A tryptophan, set among helical leucines and isoleucines, marked the binding site on the target, a winged helix-turn-helix transcriptional regulator from Aliidiomarina. The binder was an 88-residue minibinder with three helices. All structures and effects described here came from structure prediction, and no binding was measured.

Target sequence: MGVVYLYMCIFGYLNMIEQISGQLKALADPHRVEFLGLLHAKGELCVCEITCALNQPQPKVSRHLGIMRNAGLVTVERRGQWMFYSLNQALPDWVQQLAKDVVEQNSRTFEQASNNLKDMEPIPERCC

Starting binder: WPKKIFKIIVKRLVPALYKIMEKKIKEAYKKNPISKEEFEKLLAQLKKDEKELTKEAIKIVEDNDDNDEIVAKLLKAFKKYALKLKKN

Here is the predicted structure of the unmutated complex.
């Protein structure tokens, strides 16, 4: 009775660790954590907007977004000629709370990102 | 990359792991009750393990500089604490 009970709980815990392993590995980079926070704050952005907001080279931004997409952290939607990235709507609560915390605890970074976005052209050209 | 971000991750992730385990234990209790005393002891052990794992995970973050090493050590610690319940 007690042993089976305990094994059921342990297997549930280990299964969750396996599910989060890919997400944790993808979040083990400061730029990808910043992209998580930025997409949380802005909802959706294309690659050139992220490049501009965080002042990062576009090939680097694209590579990181690919890693995040493969880990299930972000999704992409094509609208005409443009590709828009957003946080995966199915993200577990701990990831969503992480994104909120990152923005709140690094407010200068995200204020600068917002200002950089305001300084872009009113309608960004094809950037993705 | 500041160790601050890994500490945020730990402080959100560890409680989430134990919340799911607590939920599964409560569901199992409803279906196949053990004694109330054993049930409450198990919940108390989970709370104790959550605090201990949080401390260990923060120390891993503080003691290591390589992000891949930190992740590997964190996952190893999470699995170790899962097995700790077997030992009582």
């Amino acid at each position: 009775m007690g042993v089976v009970y305990l094994y059921m709980c342990i297997f549930g815990y280990l299964n969750m660790i396996e599910q989060i392993s890919g997400q944790l590995k993808a979040l083990a980079d400061p730029h990808r954590v910043e992209f998580l926070g930025l997409l949380h704050a802005k909802g959706e952005l294309c690659v050139c907007e992220i490049t501009c907001a965080l002042n990062q080279p576009q090939p680097k931004v694209s590579r990181h977004l690919g890693i995040m997409r493969n880990a299930g952290l972000v999704t992409v939607e094509r609208r005409g000629q443009w590709m828009f990235y957003s946080l995966n709507q199915a993200l577990p609560d701990w990831v969503q709370q992480l994104a909120k915390d990152v923005v709140e605890q690094n407010s200068r970074t995200f204020e600068q990102a917002s200002n950089n976005l305001k300084d872009m052209e009113p309608i960004p050209e094809r950037c993705c | 990359w500041p160790k601050k971000i890994f500490k945020i991750i730990v402080k959100r992730l560890v409680p989430a792991l134990y919340k799911i385990m607590e939920k599964k234990i409560k569901e199992a209790y409803k279906k196949n009750p053990i004694s109330k005393e054993e049930f409450e002891k198990l919940l108390a052990q989970l709370k104790k393990d959550e605090k201990e794992l949080t401390k260990e995970a923060i120390k891993i973050v503080e003691d290591n500089d390589d992000n891949d090493e930190i992740v590997a050590k964190l996952l190893k610690a999470f699995k170790k604490y899962a097995l700790k319940l077997k030992k009582n």

Helices 1 and 3 of the binder supplied most of the starting interface. Each candidate was made from, and compared with, the best design up to that point, called the baseline. All changes refer to binder positions.

## Candidate 1

The I8L, I20Y variant would be expected to bind more tightly than the starting design. Both changes lay in helix 1. L8 stayed against target D101 and Q105 but left L98, while Y20 kept target M16 and also reached G12. Glycine leaves room on a helix surface that an aromatic ring can cover, which may have helped, although neither change was tested alone. This candidate became the baseline.

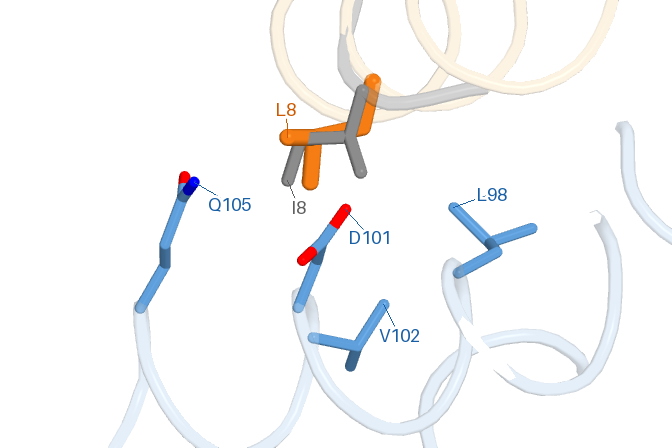
I8L beside target L98, D101, V102 and Q105, with the old side chain in gray, the new one in orange and target residues in blue. Here and below, any dashes link polar atoms that lie close in one sampled model; the text goes by what most predictions agree on, which may be fewer bonds.

## Candidate 2

Against the baseline, A16L, I34V, N67T and F78Y were predicted to leave a much poorer binder. In helix 3, T67 lost the asparagine's hydrogen bond to the backbone of target A28. The shorter loop residue V34 left target Y5 and only grazed M1. These losses may have outweighed a backbone hydrogen bond gained between binder Y78 and target Y13. Binder L16 met target W94, as the alanine had.

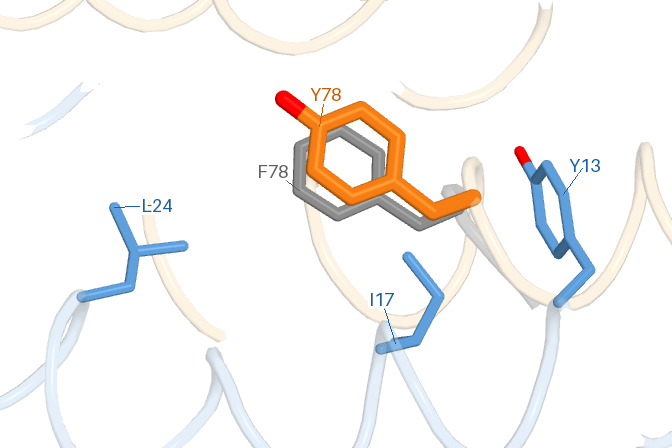
F78Y with target Y13, I17 and L24.

## Candidate 3

If L17R, A28T, E38D and N88I were made, binding was likely to be far poorer. In helix 1, R17 still lay against target Y13 and M16, but brought a charge to a largely nonpolar surface, a plausible cost. Binder T28 retained the alanine's contacts with target Y5 and M8. Binder D38 and I88 both reached target M1, yet the set was not kept.

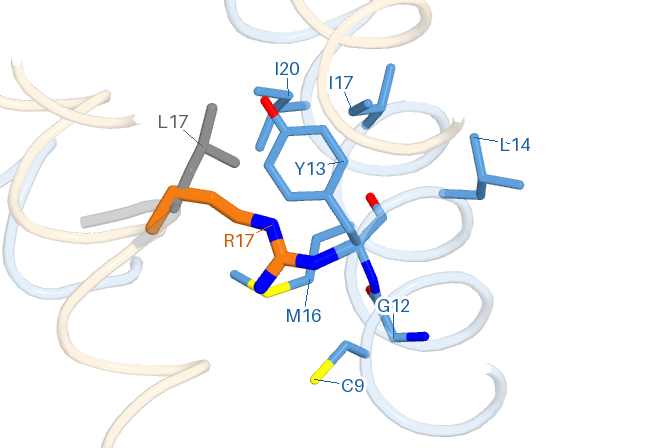
L17R among target Y13, M16, I17 and I20.

## Candidate 4

With L17F, Y20W, P33W and V71S in place, predicted binding was much weaker than for the baseline. In helix 3, the small, polar S71 nearly lost the valine's contact with target L24 and K25. Binder F17 exchanged target M16 for I20, binder W20 moved from G12 toward C9 and Y13, and loop residue W33 engaged target M1, G2 and Y5. The added aromatic contacts apparently did not offset the costs, which could not be assigned to one change.

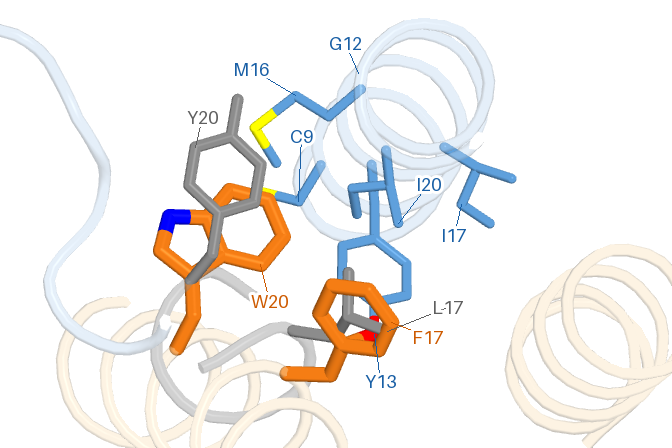
Y20W and L17F near target C9, G12, Y13, M16 and I20.

## Candidate 5

I34L with F78E was a probable impairment on this target. Binder F78 had rested on target I17, whereas E78 only brushed Y13, I17 and I20, and the neighboring binder K79 lost target L14 and I17. A carboxylate is a poor match for such hydrophobic side chains, which may explain the result. In the loop, L34 kept target Y5 but not M1.

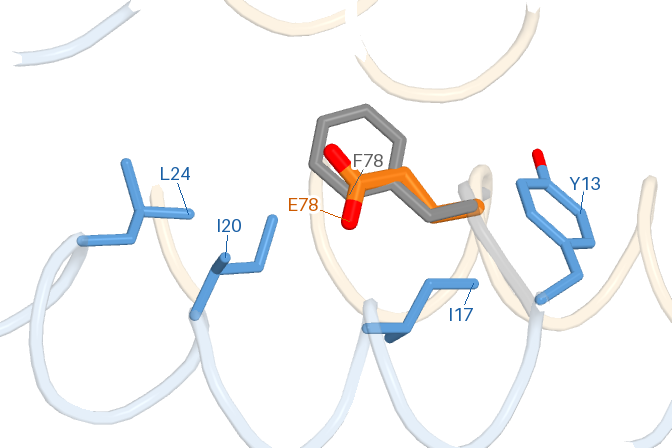
F78E facing target Y13, I17, I20 and L24.

## Candidate 6

For this binder, L13F with A28G was predicted to be binding-neutral. In helix 1, F13 preserved the leucine's contacts with target I20 and W94 and added M16, suggesting room for a larger hydrophobic group. Further along, G28 gave up target M8 and most of its contact with Y5. The two effects may have cancelled or both been small, and the baseline was retained.

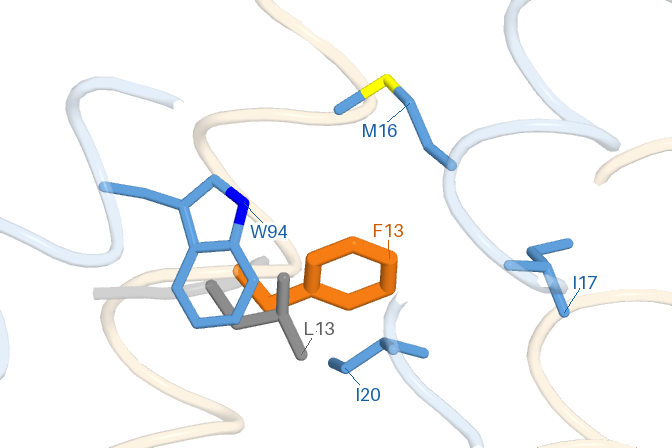
L13F between target M16, I17, I20 and W94.

## Candidate 7

One would expect the R12M, L17V, K79E, A82S variant to bind far more weakly than the baseline. In helix 1, M12 touched target W94, Q97 and D101 but could not form the arginine's salt bridge with D101. In helix 3, E79 lost the lysine's contacts with target L14 and I17. Binder V17 and S82 kept their predecessors' partners, so positions 12 and 79 were the more evident suspects.

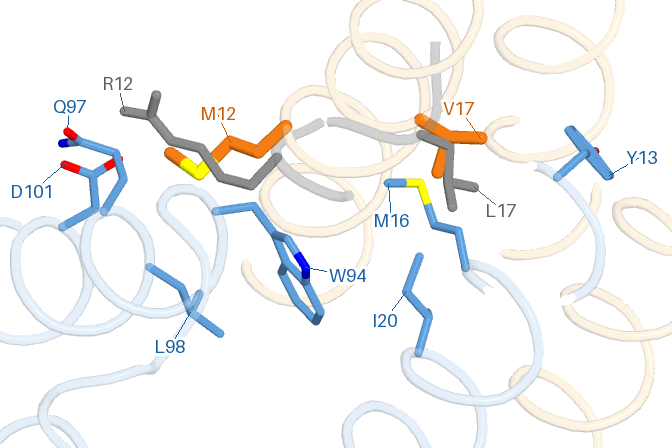
R12M and L17V with target Y13, M16, W94, Q97 and D101.

## Candidate 8

F6Q and L53I were predicted to yield a poorer binder than the baseline. Near the start of helix 1, F6 had covered target A28, while Q6 found no stable partner. In helix 2, I53 lost a marginal contact with target Y13. Removal of the ring from a small nonpolar patch was a plausible cause, though it was not isolated.

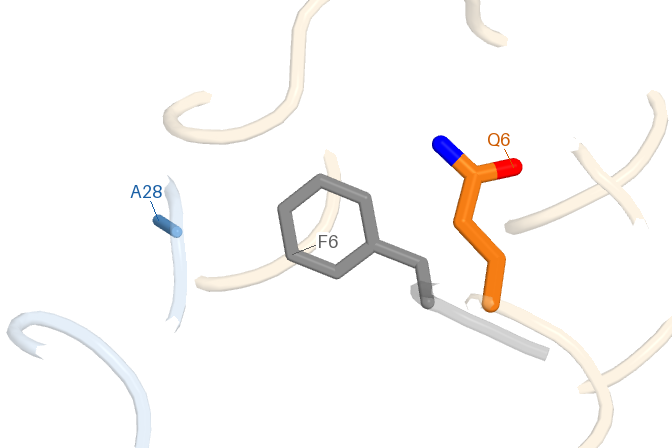
F6Q opposite target A28.

## Candidate 9

With the changes L17F, Y18F, E38A and N88K, binding was likely to be comparable to the baseline. Binder F17 held target Y13 and M16 and added I17, while the other three positions had little or no target contact before or after. Phenylalanine thus appeared tolerable at position 17, making it unlikely to be the sole cause of the decline in candidate 4. The changes were not carried forward.

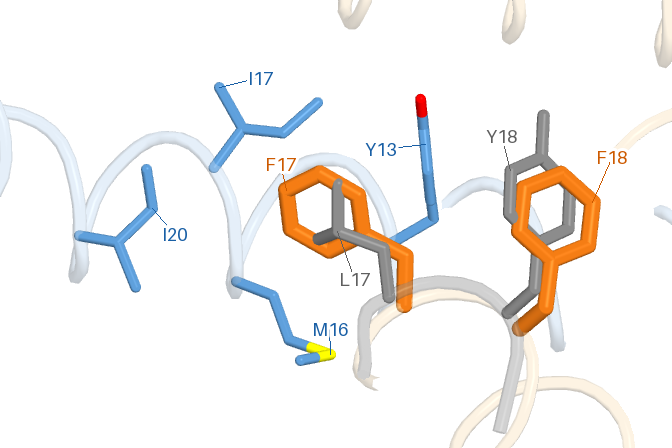
L17F and Y18F beside target Y13, M16, I17 and I20.

## Candidate 10

With A16G and L53F in place, modelled binding was weaker than for the baseline. The methyl group of binder A16 had touched target W94, and glycine removed that contact. Glycine also tends to destabilize helices, so either effect could have contributed. Binder F53 remained at the fringe of target Y13, as the leucine had, but a cost within the binder could not be excluded.

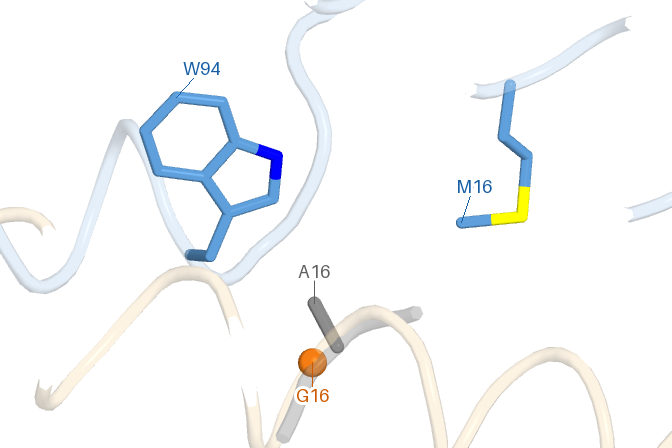
A16G near target M16 and W94.

## Candidate 11

Y20R with I34Y was a probable wash in the model. Binder R20 kept target M16 but lost G12, and loop residue Y34 kept target M1 but lost Y5. Meanwhile, binder R12 gained target W94. Arginine's long aliphatic stem may have partly replaced the ring at position 20. The baseline stood.

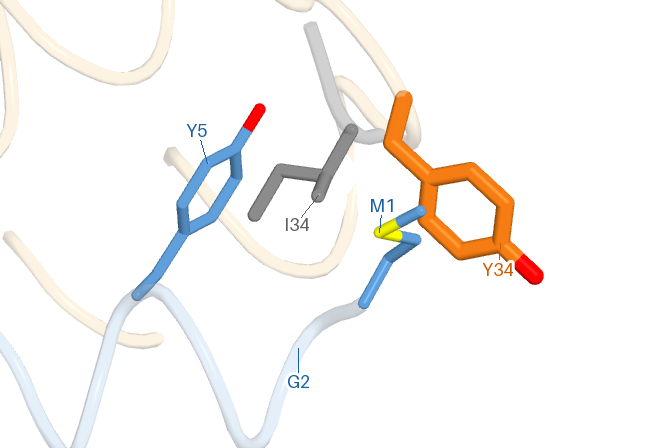
I34Y with target M1, G2 and Y5.

## Candidate 12

I5M with A82G was predicted to help binding. Early in helix 1, M5 kept target V33 and exchanged P30 for the loop residues A28 and D29. An unbranched, flexible side chain may follow this loop better than isoleucine. In helix 3, G82 left target L14 and only skimmed I10 and Y13, so the contacts offered no clear benefit from that change. Both were carried into the new baseline.

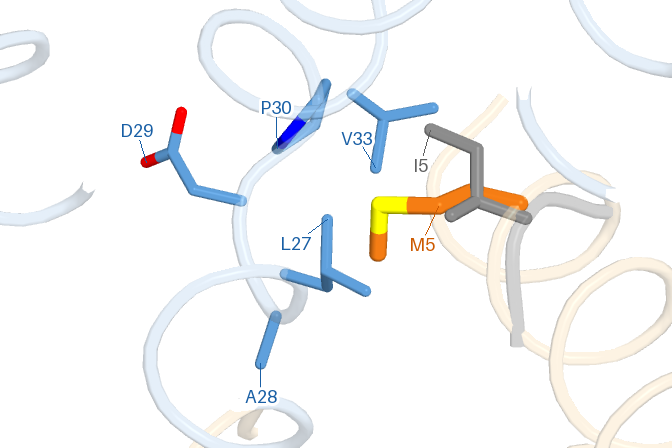
I5M against target A28, D29, P30 and V33.

## Candidate 13

The R12M, M21Q variant would be expected to bind much more weakly than the baseline. Binder M12 lay against target W94 and Q97 without the salt bridge to D101, and the more polar Q21 kept target Y13 but lost C9. As in candidate 7, a large predicted decline accompanied loss of the arginine. This suggested that the charge pair mattered, although other changes were present both times.

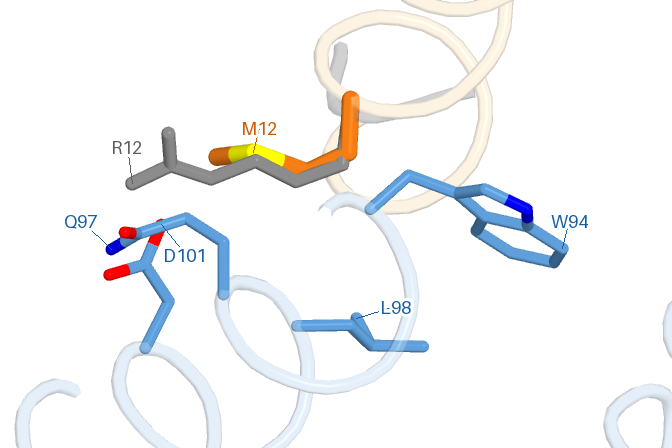
R12M near target W94, Q97, L98 and D101.

## Candidate 14

Relative to the baseline, L8G and Y20I were predicted to give a far poorer binder. G8 lost the leucine's contact with target Q105, and binder K4, a helical turn away, lost its hydrogen bond to the Q105 backbone. Binder I20 still touched target G12 and M16. The contacts therefore pointed more to position 8, where glycine may have loosened this end of helix 1.

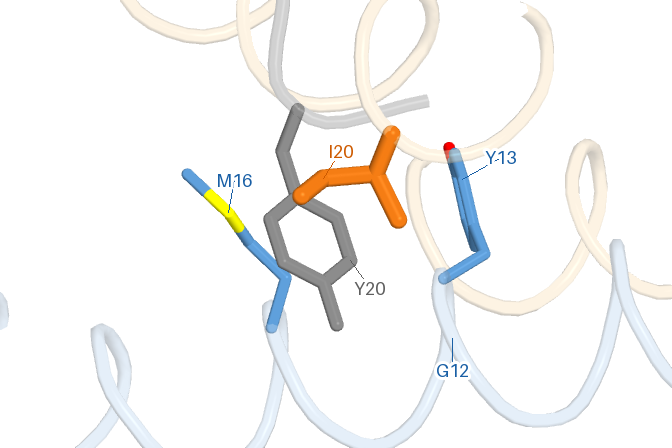
Y20I beside target G12, Y13 and M16.

## Candidate 15

If L8M, I9Y, A28M and G82W were introduced, binding was likely to be much poorer. Binder M8 shifted from target Q105 to L98 and D101. Binder Y9 kept target L98, added L24 and L27, and formed a hydrogen bond to the L27 backbone. Binder M28 preserved the alanine's contacts, W82 found no lasting partner, and M5 lost target A28 and D29. The added bulk may have disturbed the fit, but the contacts did not explain so large a decline.

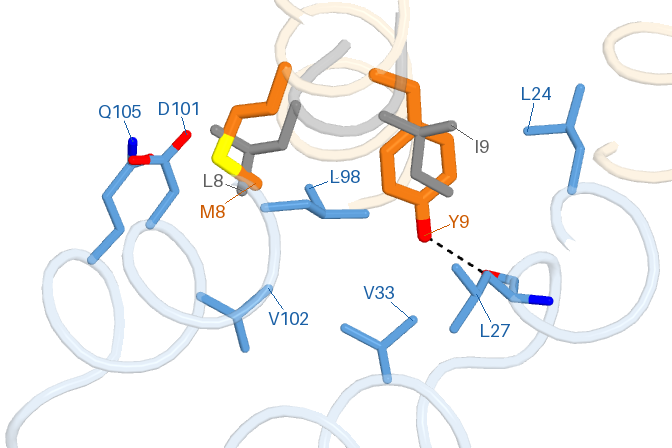
I9Y and L8M among target L24, L27, L98, D101 and Q105.

## Candidate 16

With W1S, P33L, D49F and K86F in place, predicted binding was stronger than for the baseline. At the end of helix 3, F86 covered target L6, C9 and I10, where lysine had met only I10. Loop residue L33 settled against target Y5, which proline had merely grazed. Binder S1 gave up the tryptophan's contacts with target V33 and E34, and position 49 stayed off the interface. Better hydrophobic coverage of the target's N-terminal helix was a plausible source of the gain, and all four changes were kept.

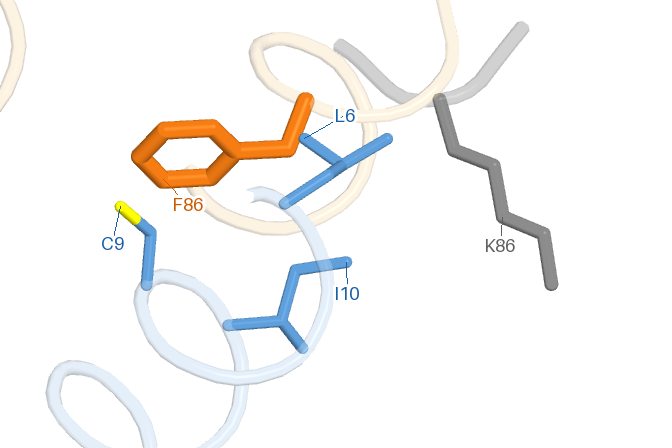
K86F with target L6, C9 and I10, the old binder being laid onto the new pose.

## Resulting design and target preferences

Candidate 16 was the best design overall, combining W1S, I5M, I8L, I20Y, P33L, D49F, A82G and K86F. It was predicted to bind far better than the starting design, with a confidently modelled interface.

Final binder: SPKKMFKLIVKRLVPALYKYMEKKIKEAYKKNLISKEEFEKLLAQLKKFEKELTKEAIKIVEDNDDNDEIVAKLLKAFKKYGLKLFKN

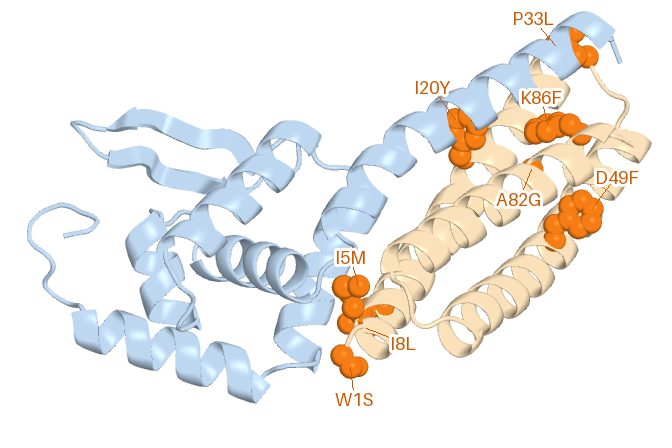
The final complex, with the target in pale blue, the binder in pale orange and side chains that differ from the start as orange spheres.

Because changes were always made in groups, the preferences at individual positions remained inferences. The predictions favored a mostly hydrophobic face on binder helix 1. M5 and F6 lay at the target loop around A28, L8 against target V102 and Q105, and I9 against target L24 and L98. Binder L13 and A16 met target W94, and binder L17 and Y20 covered the target's surface from G12 to I17. Phenylalanine appeared acceptable at binder positions 13 and 17, and arginine at 20.

The favored polar anchors were binder R12, paired with target D101, and binder K4 and N67, hydrogen-bonded to the backbones of target Q105 and A28. In helix 3, the predictions favored nonpolar V71 and L75 at target L24, F78 by target Y13, the long side chain of K79 across target L14 and I17, and an aromatic ring at 86 over target L6, C9 and I10.

The predictions argued against sets that removed the charge at binder position 12, placed acids at 78 or 79, put polar groups at 6, 17, 21 or 71, reduced 8 or 16 to glycine, or enlarged 28 or 82. Added contacts did not by themselves signal better predicted binding, and the favored designs extended hydrophobic coverage while keeping the polar anchors.